Scientist: The surface this nanobody covers is mainly a helical face of an HTH HARE-type domain-containing protein from Nocardioides, with a neighbouring strand and the N-terminal tail.

The target is: MPMPPPNPTTDGRSDPQTRHEVQQVVRALREEGPAPVTRLEEVLGARFWDDGRFEHAVAVALTEGLVRRGTDGALASS

The starting nanobody, numbered sequentially along its chain, is: QVQLVESGGGLVQPGGSLRLSCAASGFVFSNVGMSWVRQAPGEGFEWVSSIDEGGETSDGDSAKGRFTTSRDDAKNTLYLQMSNLQPEDTGVYYCATSIEIKSTLYFFSWGQGTQVTVSS

Predicted structure:
């Protein structure tokens, strides 16, 4: 189910929590090498993050080009 | 700064066709999936269709058999070809960056939308 459009002037990408979470995602992939999302969730303990935080961090990492997704769906650090 | 700019909307008669475009900039376009989402006046958002990083499409119920979604990574542009439009297709059409995680689609950057009006 789609979410409402985000407010373009109050993007949460630059807040310290988001930056820290993005860094965790990137660092985990650098250490693991290419990995499926489920493996990344395990490594980072994503089930303990507030709802949506992990997915948002992955989305920001992809958007900023820090992470890429291969044709098999695996994530990798760029 | 991510920018998504939709265009191609307008007024069409029932049965007509429109081609929507979404020009993207400020991010690695080929690295993310893209989606079309619409909102009729006074209603919530409805997912229309998606296309992933590899070019595979998924259609919502409203799009099946009538709309075709494509992307051109060299031009950083997402397209929606709509045919056989009906009054219930009236609404604002947004493009969004999206990812699929565990069969759930997440939307995270949005355009301002383009109006499509289907009326006699």
């Amino acid at each position: 189910m789609p979410m409402p459009p985000p407010n373009p002037t109050t993007d949460g990408r630059s807040d310290p929590q988001t930056r820290h979470e993005v860094q965790q995602v990137v660092r985990a992939l650098r250490e693991e090498g290419p990995a499926p999302v489920t493996r990344l969730e395990e490594v980072l303990g994503a089930r303990f993050w507030d709802d949506g935080r992990f997915e948002h961090a992955v989305a920001v990492a992809l958007t900023e080009g820090l992470v890429r997704r291969g044709t098999d769906g695996a994530l990798a650090s760029s | 700064q991510v920018q998504l700019v939709e265009s191609g909307g307008g007024l069409v008669q029932p049965g007509g066709s429109l081609r929507l475009s979404c020009a993207a900039s400020g991010f690695v376009f080929s690295n993310v999936g893209m989606s079309w989402v619409r909102q009729a006046p006074g209603e919530g958002f409805e997912w229309v269709s998606s296309i992933d990083e590899g070019g595979e499409t998924s259609d919502g119920d409203s799009a099946k058999g009538r709309f075709t979604t494509s992307r051109d990574d060299a031009k950083n542009t997402l397209y929606l070809q709509m045919s056989n439009l009906q009054p219930e297709d009236t609404g604002v059409y947004y493009c969004a960056t999206s990812i699929e995680i565990k069969s759930t689609l997440y939307f995270f950057s949005w355009g301002q939308g383009t109006q499509v009006t289907v009326s006699s």

How do they meet?

Colleague: The binder's CDR3 lies across target E55, A59 and L62, its CDR1 meets L62 and T63, and its framework touches the tail. All structures and binding outcomes here are computed, not measured. Each mutant alters the template, meaning the best binder so far.

Scientist: Does Y106H, in CDR3, reduce affinity?

Colleague: No, predicted affinity stays about the same. Histidine rests against target E55 as tyrosine does, so either ring seems adequate. The template stays.

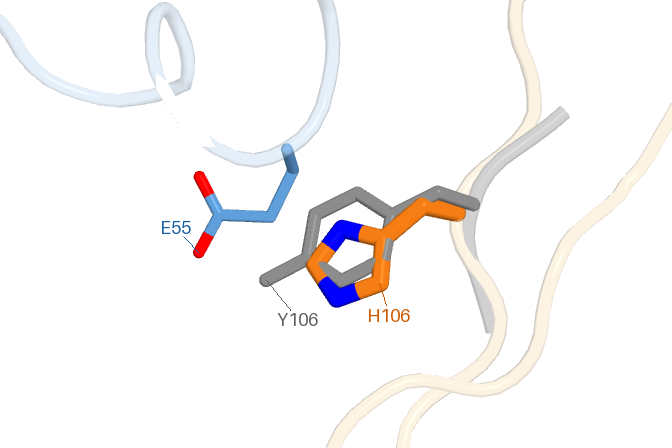
Y106H beside target E55, with the old side chain gray, the new one orange and target residues blue. The close-ups each come from a single predicted structure, whose polar contacts are dashed; only those that persist from model to model count as bonds in the text.

Scientist: Say I99V, also in CDR3, binds about as well as the template. True or false?

Colleague: True, as modelled. The smaller valine keeps target L62 and adds A59, while binder I101 reaches target V58. These contacts bring no clear gain, so isoleucine stays.

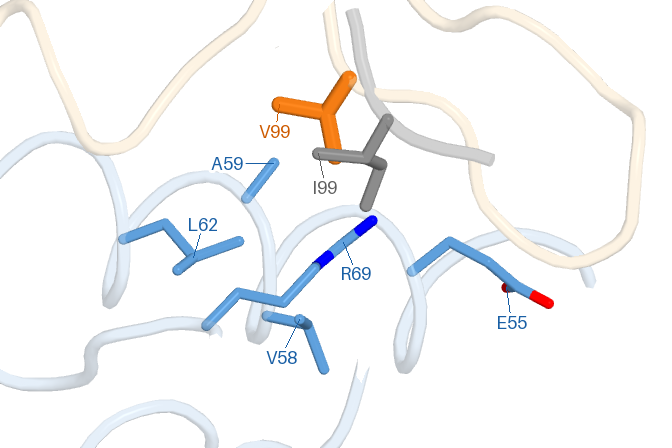
I99V with target V58, A59 and L62.

Scientist: Which way does F108M, in CDR3, move binding?

Colleague: Neither way, by prediction. Flexible methionine keeps target A59 and adds V60. The binder shifts, gaining a salt bridge from its K102 to target E55 but losing contacts with target L62 and P5. These may cancel out, and phenylalanine stays.

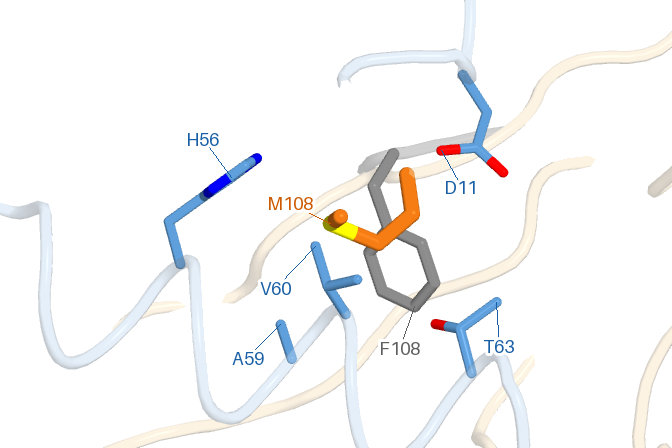
F108M near target A59 and V60, with the old binder laid onto the new pose.

Scientist: Is binding better with F27L in CDR1 and K102H in CDR3?

Colleague: Yes, it is predicted to be far better. Leucine only grazes target T63, where phenylalanine sat snugly. Histidine trades lysine's salt bridge to target E41 for a hydrogen bond and close packing. That fit may help, but neither mutation can be credited alone. This becomes the template.

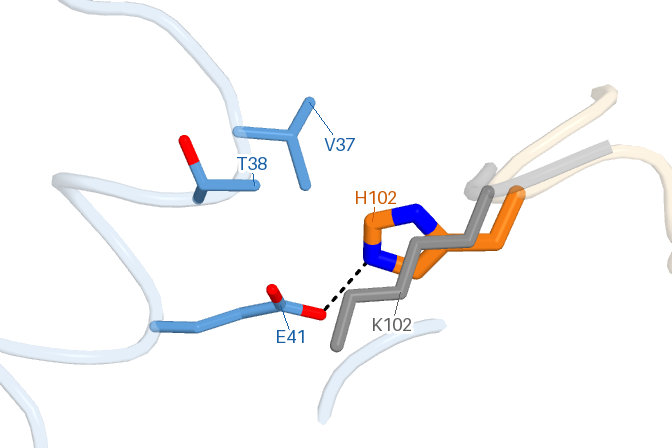
K102H with target V37, T38 and E41.

Scientist: Would you call Y106V better, worse or a tie?

Colleague: Worse, by prediction. Valine still touches target E55, but a short, branched side chain probably covers it less well than either ring. Tyrosine stays.

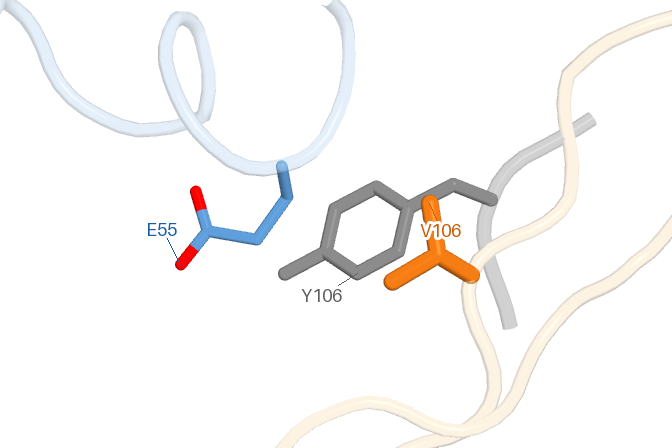
Y106V beside target E55.

Scientist: Does I99L reduce affinity?

Colleague: No, it raises predicted affinity. The contact moves from target L62 to V58 and A59. Leucine branches farther from the backbone than isoleucine or valine, which may suit this hydrophobic patch. It joins the template.

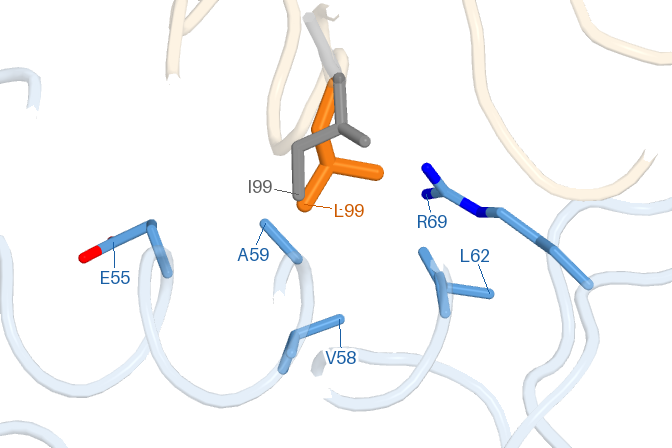
I99L with target V58, A59 and L62.

Scientist: Suppose G26L, in CDR1, with F108L binds about like the template. Is that true?

Colleague: No, modelled binding is far worse. Position 26 loses its backbone hydrogen bond to target R13. Leucine at 108 keeps target A59 but leaves E55 and H56 for R13 and V60. Binder E100 also loses its backbone bond to target R69, despite a new salt bridge there from binder E53. Either mutation could be responsible, and both are dropped.

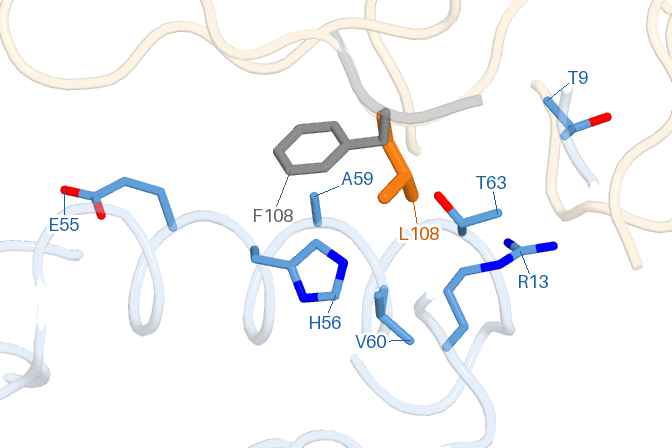
F108L with target R13, E55, H56, A59 and V60.

Scientist: Where does L99Q with Y106H take binding?

Colleague: Sharply downward in the prediction, with no reliable placement of the binder. Histidine was tolerated earlier, so I suspect polar glutamine, replacing leucine against target V58 and A59. The template stands.

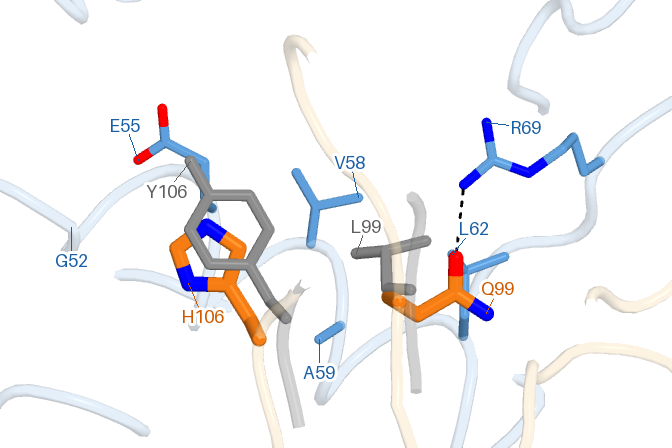
L99Q and Y106H with target E55, V58 and A59.

Scientist: Do N31R and V32S, both in CDR1, improve binding?

Colleague: No, it is predicted to be far worse, and the complex is too uncertain to read. The template's N31 hydrogen-bonds to the backbone of target L62 and V67, while its V32 sits against L62 and T63. Long arginine and small, polar serine may not replace that close fit, so we keep neither.

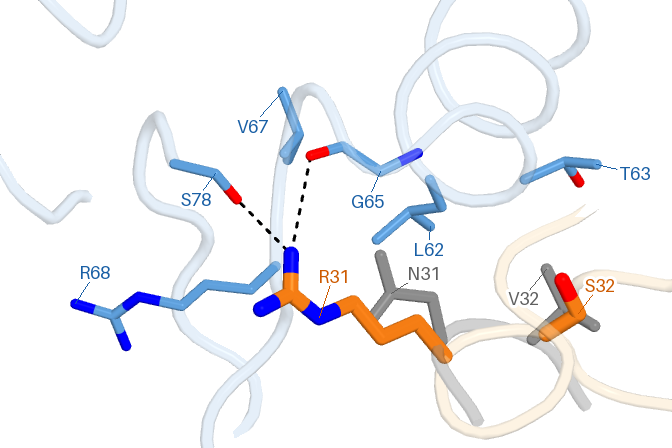
N31R and V32S with target L62, T63 and V67.

Scientist: Better, worse or tied for V32L with L99F?

Colleague: Worse, as computed. Leucine keeps target L62 and T63, and phenylalanine adds E55 to V58 and A59. The contacts don't explain the decline, though two larger side chains might crowd the helix. The template stays.

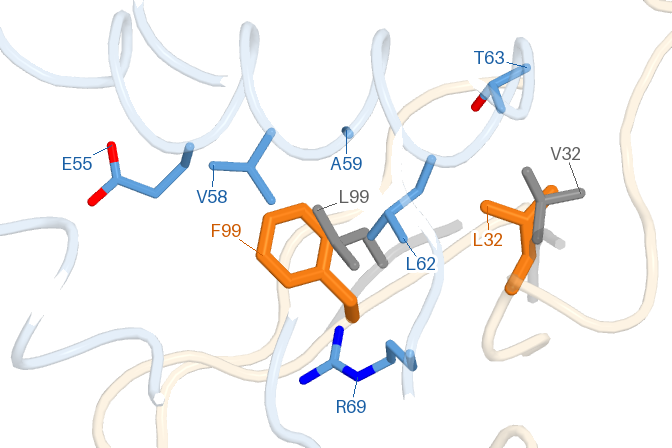
V32L and L99F with target V58, A59, L62 and T63.

Scientist: Does Y106R with S109D, in CDR3, lower affinity?

Colleague: No, predicted affinity rises. Arginine still lies against target E55 and adds a salt bridge to D51. Aspartate pairs with target R13, where serine had no steady partner. The binder shifts, its I101 moving from target E55 to V37 and its L27 settling against T63. Matching charges plausibly helps, though the shares are unknown. Both enter the template.

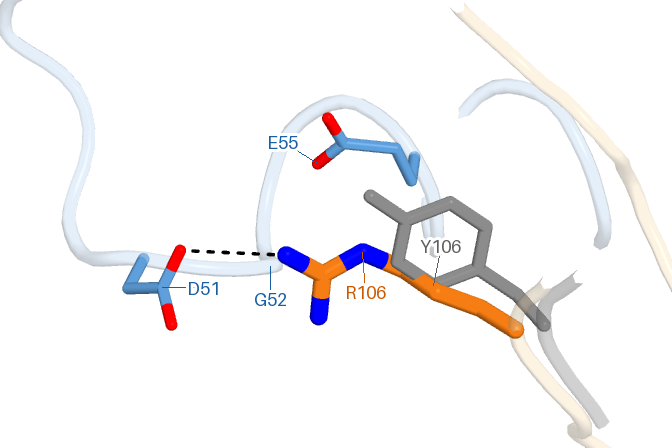
Y106R with target D51, G52 and E55.

Scientist: True or false: L27F with D109R binds about as well as this template?

Colleague: False, the mutant is predicted to bind worse. Either residue at 27 touches target T63. Arginine at 109 gives up target R13 for a salt bridge with D11, perhaps a poor trade with positive R13 nearby, though the restored phenylalanine could also matter. Neither is kept.

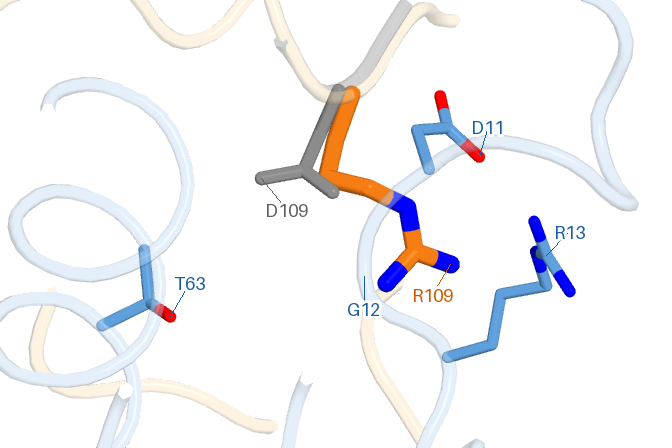
D109R with target D11 and R13.

Scientist: In which direction does I101R, in CDR3, with R106K send binding?

Colleague: Steeply down, by prediction, leaving no trustworthy pose. Lysine preserves the charge facing target D51, while arginine puts a charge where isoleucine met hydrophobic target V37. The latter looks more disruptive, but that is inference. The template stands.

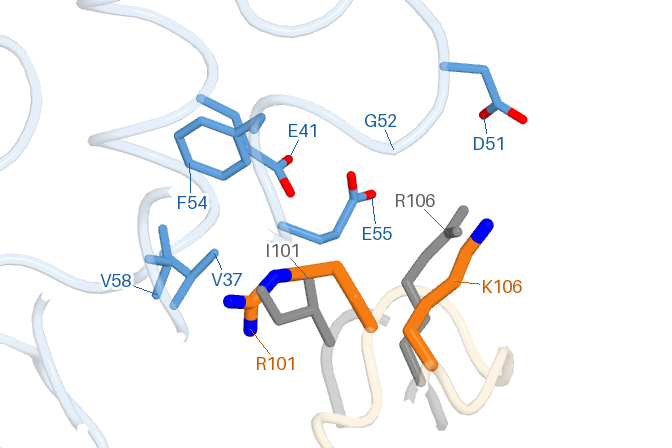
I101R and R106K with target V37, D51 and E55.

Scientist: Does R106N with F108M bind better?

Colleague: No, far worse in the model. Short, neutral asparagine loses target D51 and scarcely reaches E55. Methionine keeps target H56 and A59 but also leaves E55. F108M was tolerated in the starting binder, so asparagine or the combination may be the trouble. Both are dropped.

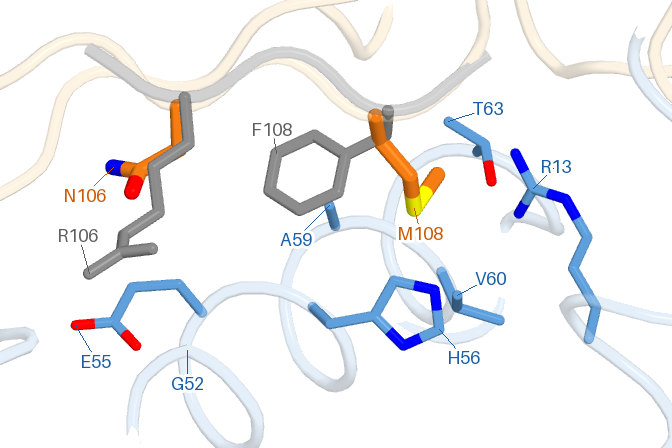
R106N and F108M with target E55, H56 and A59.

Scientist: How would you label V32Y with L99E: better, worse or tied?

Colleague: Far worse, as predicted, with no dependable binding arrangement. Bulky tyrosine may not fit valine's place against target L62 and T63. Glutamate brings charge to hydrophobic V58 and A59, near the target's acidic E55. Either could be costly, so the template stays.

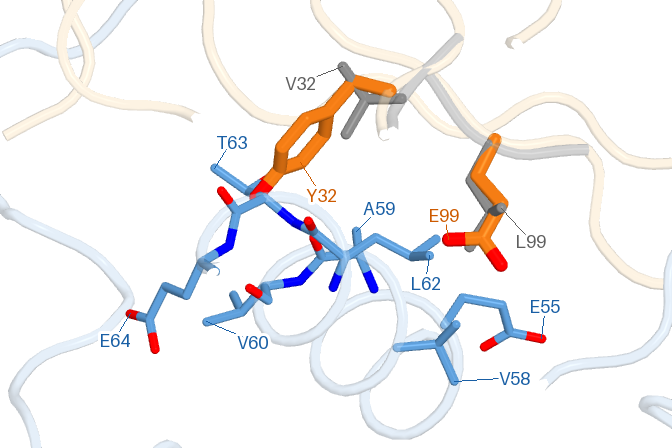
V32Y and L99E near target V58, A59, L62 and T63, with the mutant laid onto the earlier design's pose.

Scientist: Does V28N, in CDR1, with R106Y reduce affinity?

Colleague: No, predicted affinity is about unchanged. Position 28 keeps its contact with target G65 and its backbone-to-backbone bond with T63, which needs no particular side chain. Tyrosine retains target E55 but loses D51, suggesting that bridge is dispensable unless asparagine compensates. We keep the template.

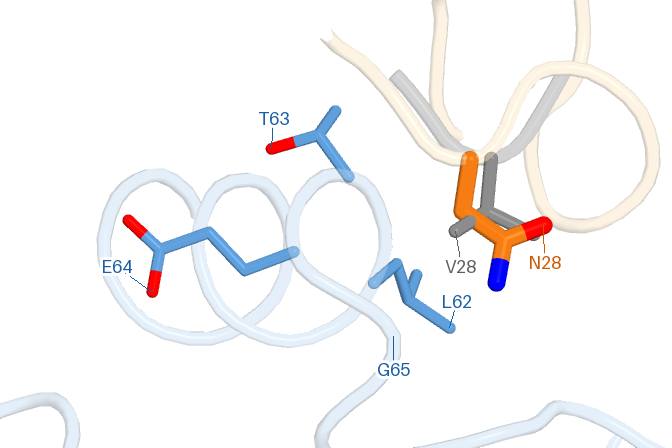
V28N with target T63 and G65.

Scientist: Suppose L99F alone binds about like the template. True?

Colleague: False, computed binding is far worse. The ring keeps target V58 but trades A59 for L62. Binder E100 loses its backbone bond to target R69, and binder R106 its bridge to target D51. The extra bulk probably displaces CDR3, so leucine stays.

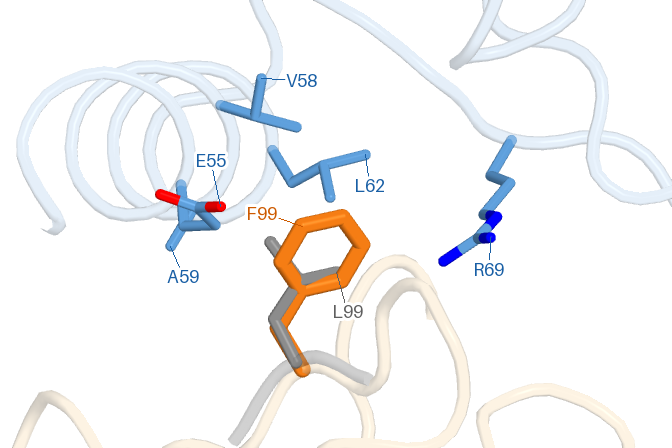
L99F with target V58, A59, L62 and R69.

Scientist: Which way does binding go with N31E and, in CDR3, F107Y?

Colleague: Far downward, by prediction. Glutamate loses asparagine's bonds to the backbone of target L62 and V67, engaging R68 and R69 instead, and binder E100 loses its bond to R69. Unlike asparagine's amide, a carboxylate cannot donate hydrogen bonds, which may matter here. Tyrosine also loses phenylalanine's contact with target M1, so the cause is unresolved. Neither is kept.

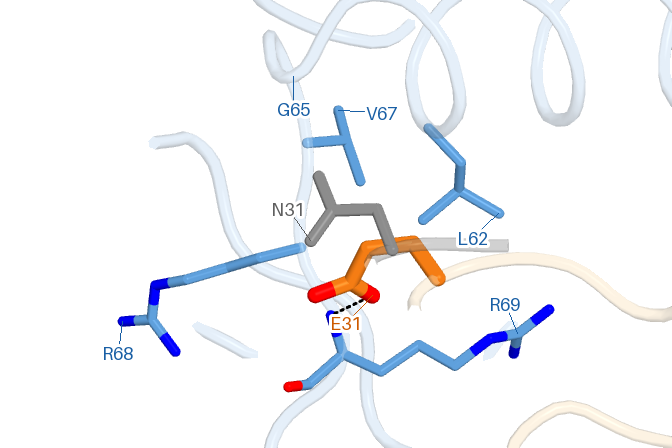
N31E with target L62, V67, R68 and R69.

Scientist: Which design is best overall?

Colleague: The template carrying F27L, I99L, K102H, Y106R and S109D. It has a confidently modelled interface and is predicted to bind far better than the starting design.

Its sequence is: QVQLVESGGGLVQPGGSLRLSCAASGLVFSNVGMSWVRQAPGEGFEWVSSIDEGGETSDGDSAKGRFTTSRDDAKNTLYLQMSNLQPEDTGVYYCATSLEIHSTLRFFDWGQGTQVTVSS

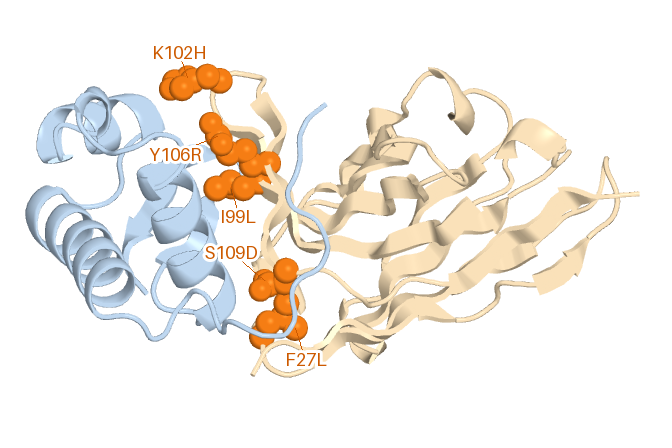
The whole final complex, with the target pale blue, the binder pale orange and side chains that differ from the start as orange spheres.

Scientist: What does this target want from a binder?

Colleague: The predictions favor a closely fitted hydrophobic centre: leucine at binder position 99 against target V58 and A59, with the binder's V32 on target L62 and T63, I101 on V37 and F108 on E55, H56 and A59. Around it, the better designs keep backbone-directed hydrogen bonds from binder N31 and E100.

At the edges, they favor a ring or arginine at binder 106 over target E55, and aspartate at 109 facing target R13. Histidine at 102, facing target E41, is favored together with leucine at 27. Support for many of these choices comes only from paired mutations.

The predictions argue against phenylalanine at 99 and a short side chain at 106. More tentatively, they disfavor polar or charged residues at 99, arginine at 101 or 109, and replacing binder N31 or V32. Extra contacts alone do not ensure better predicted binding.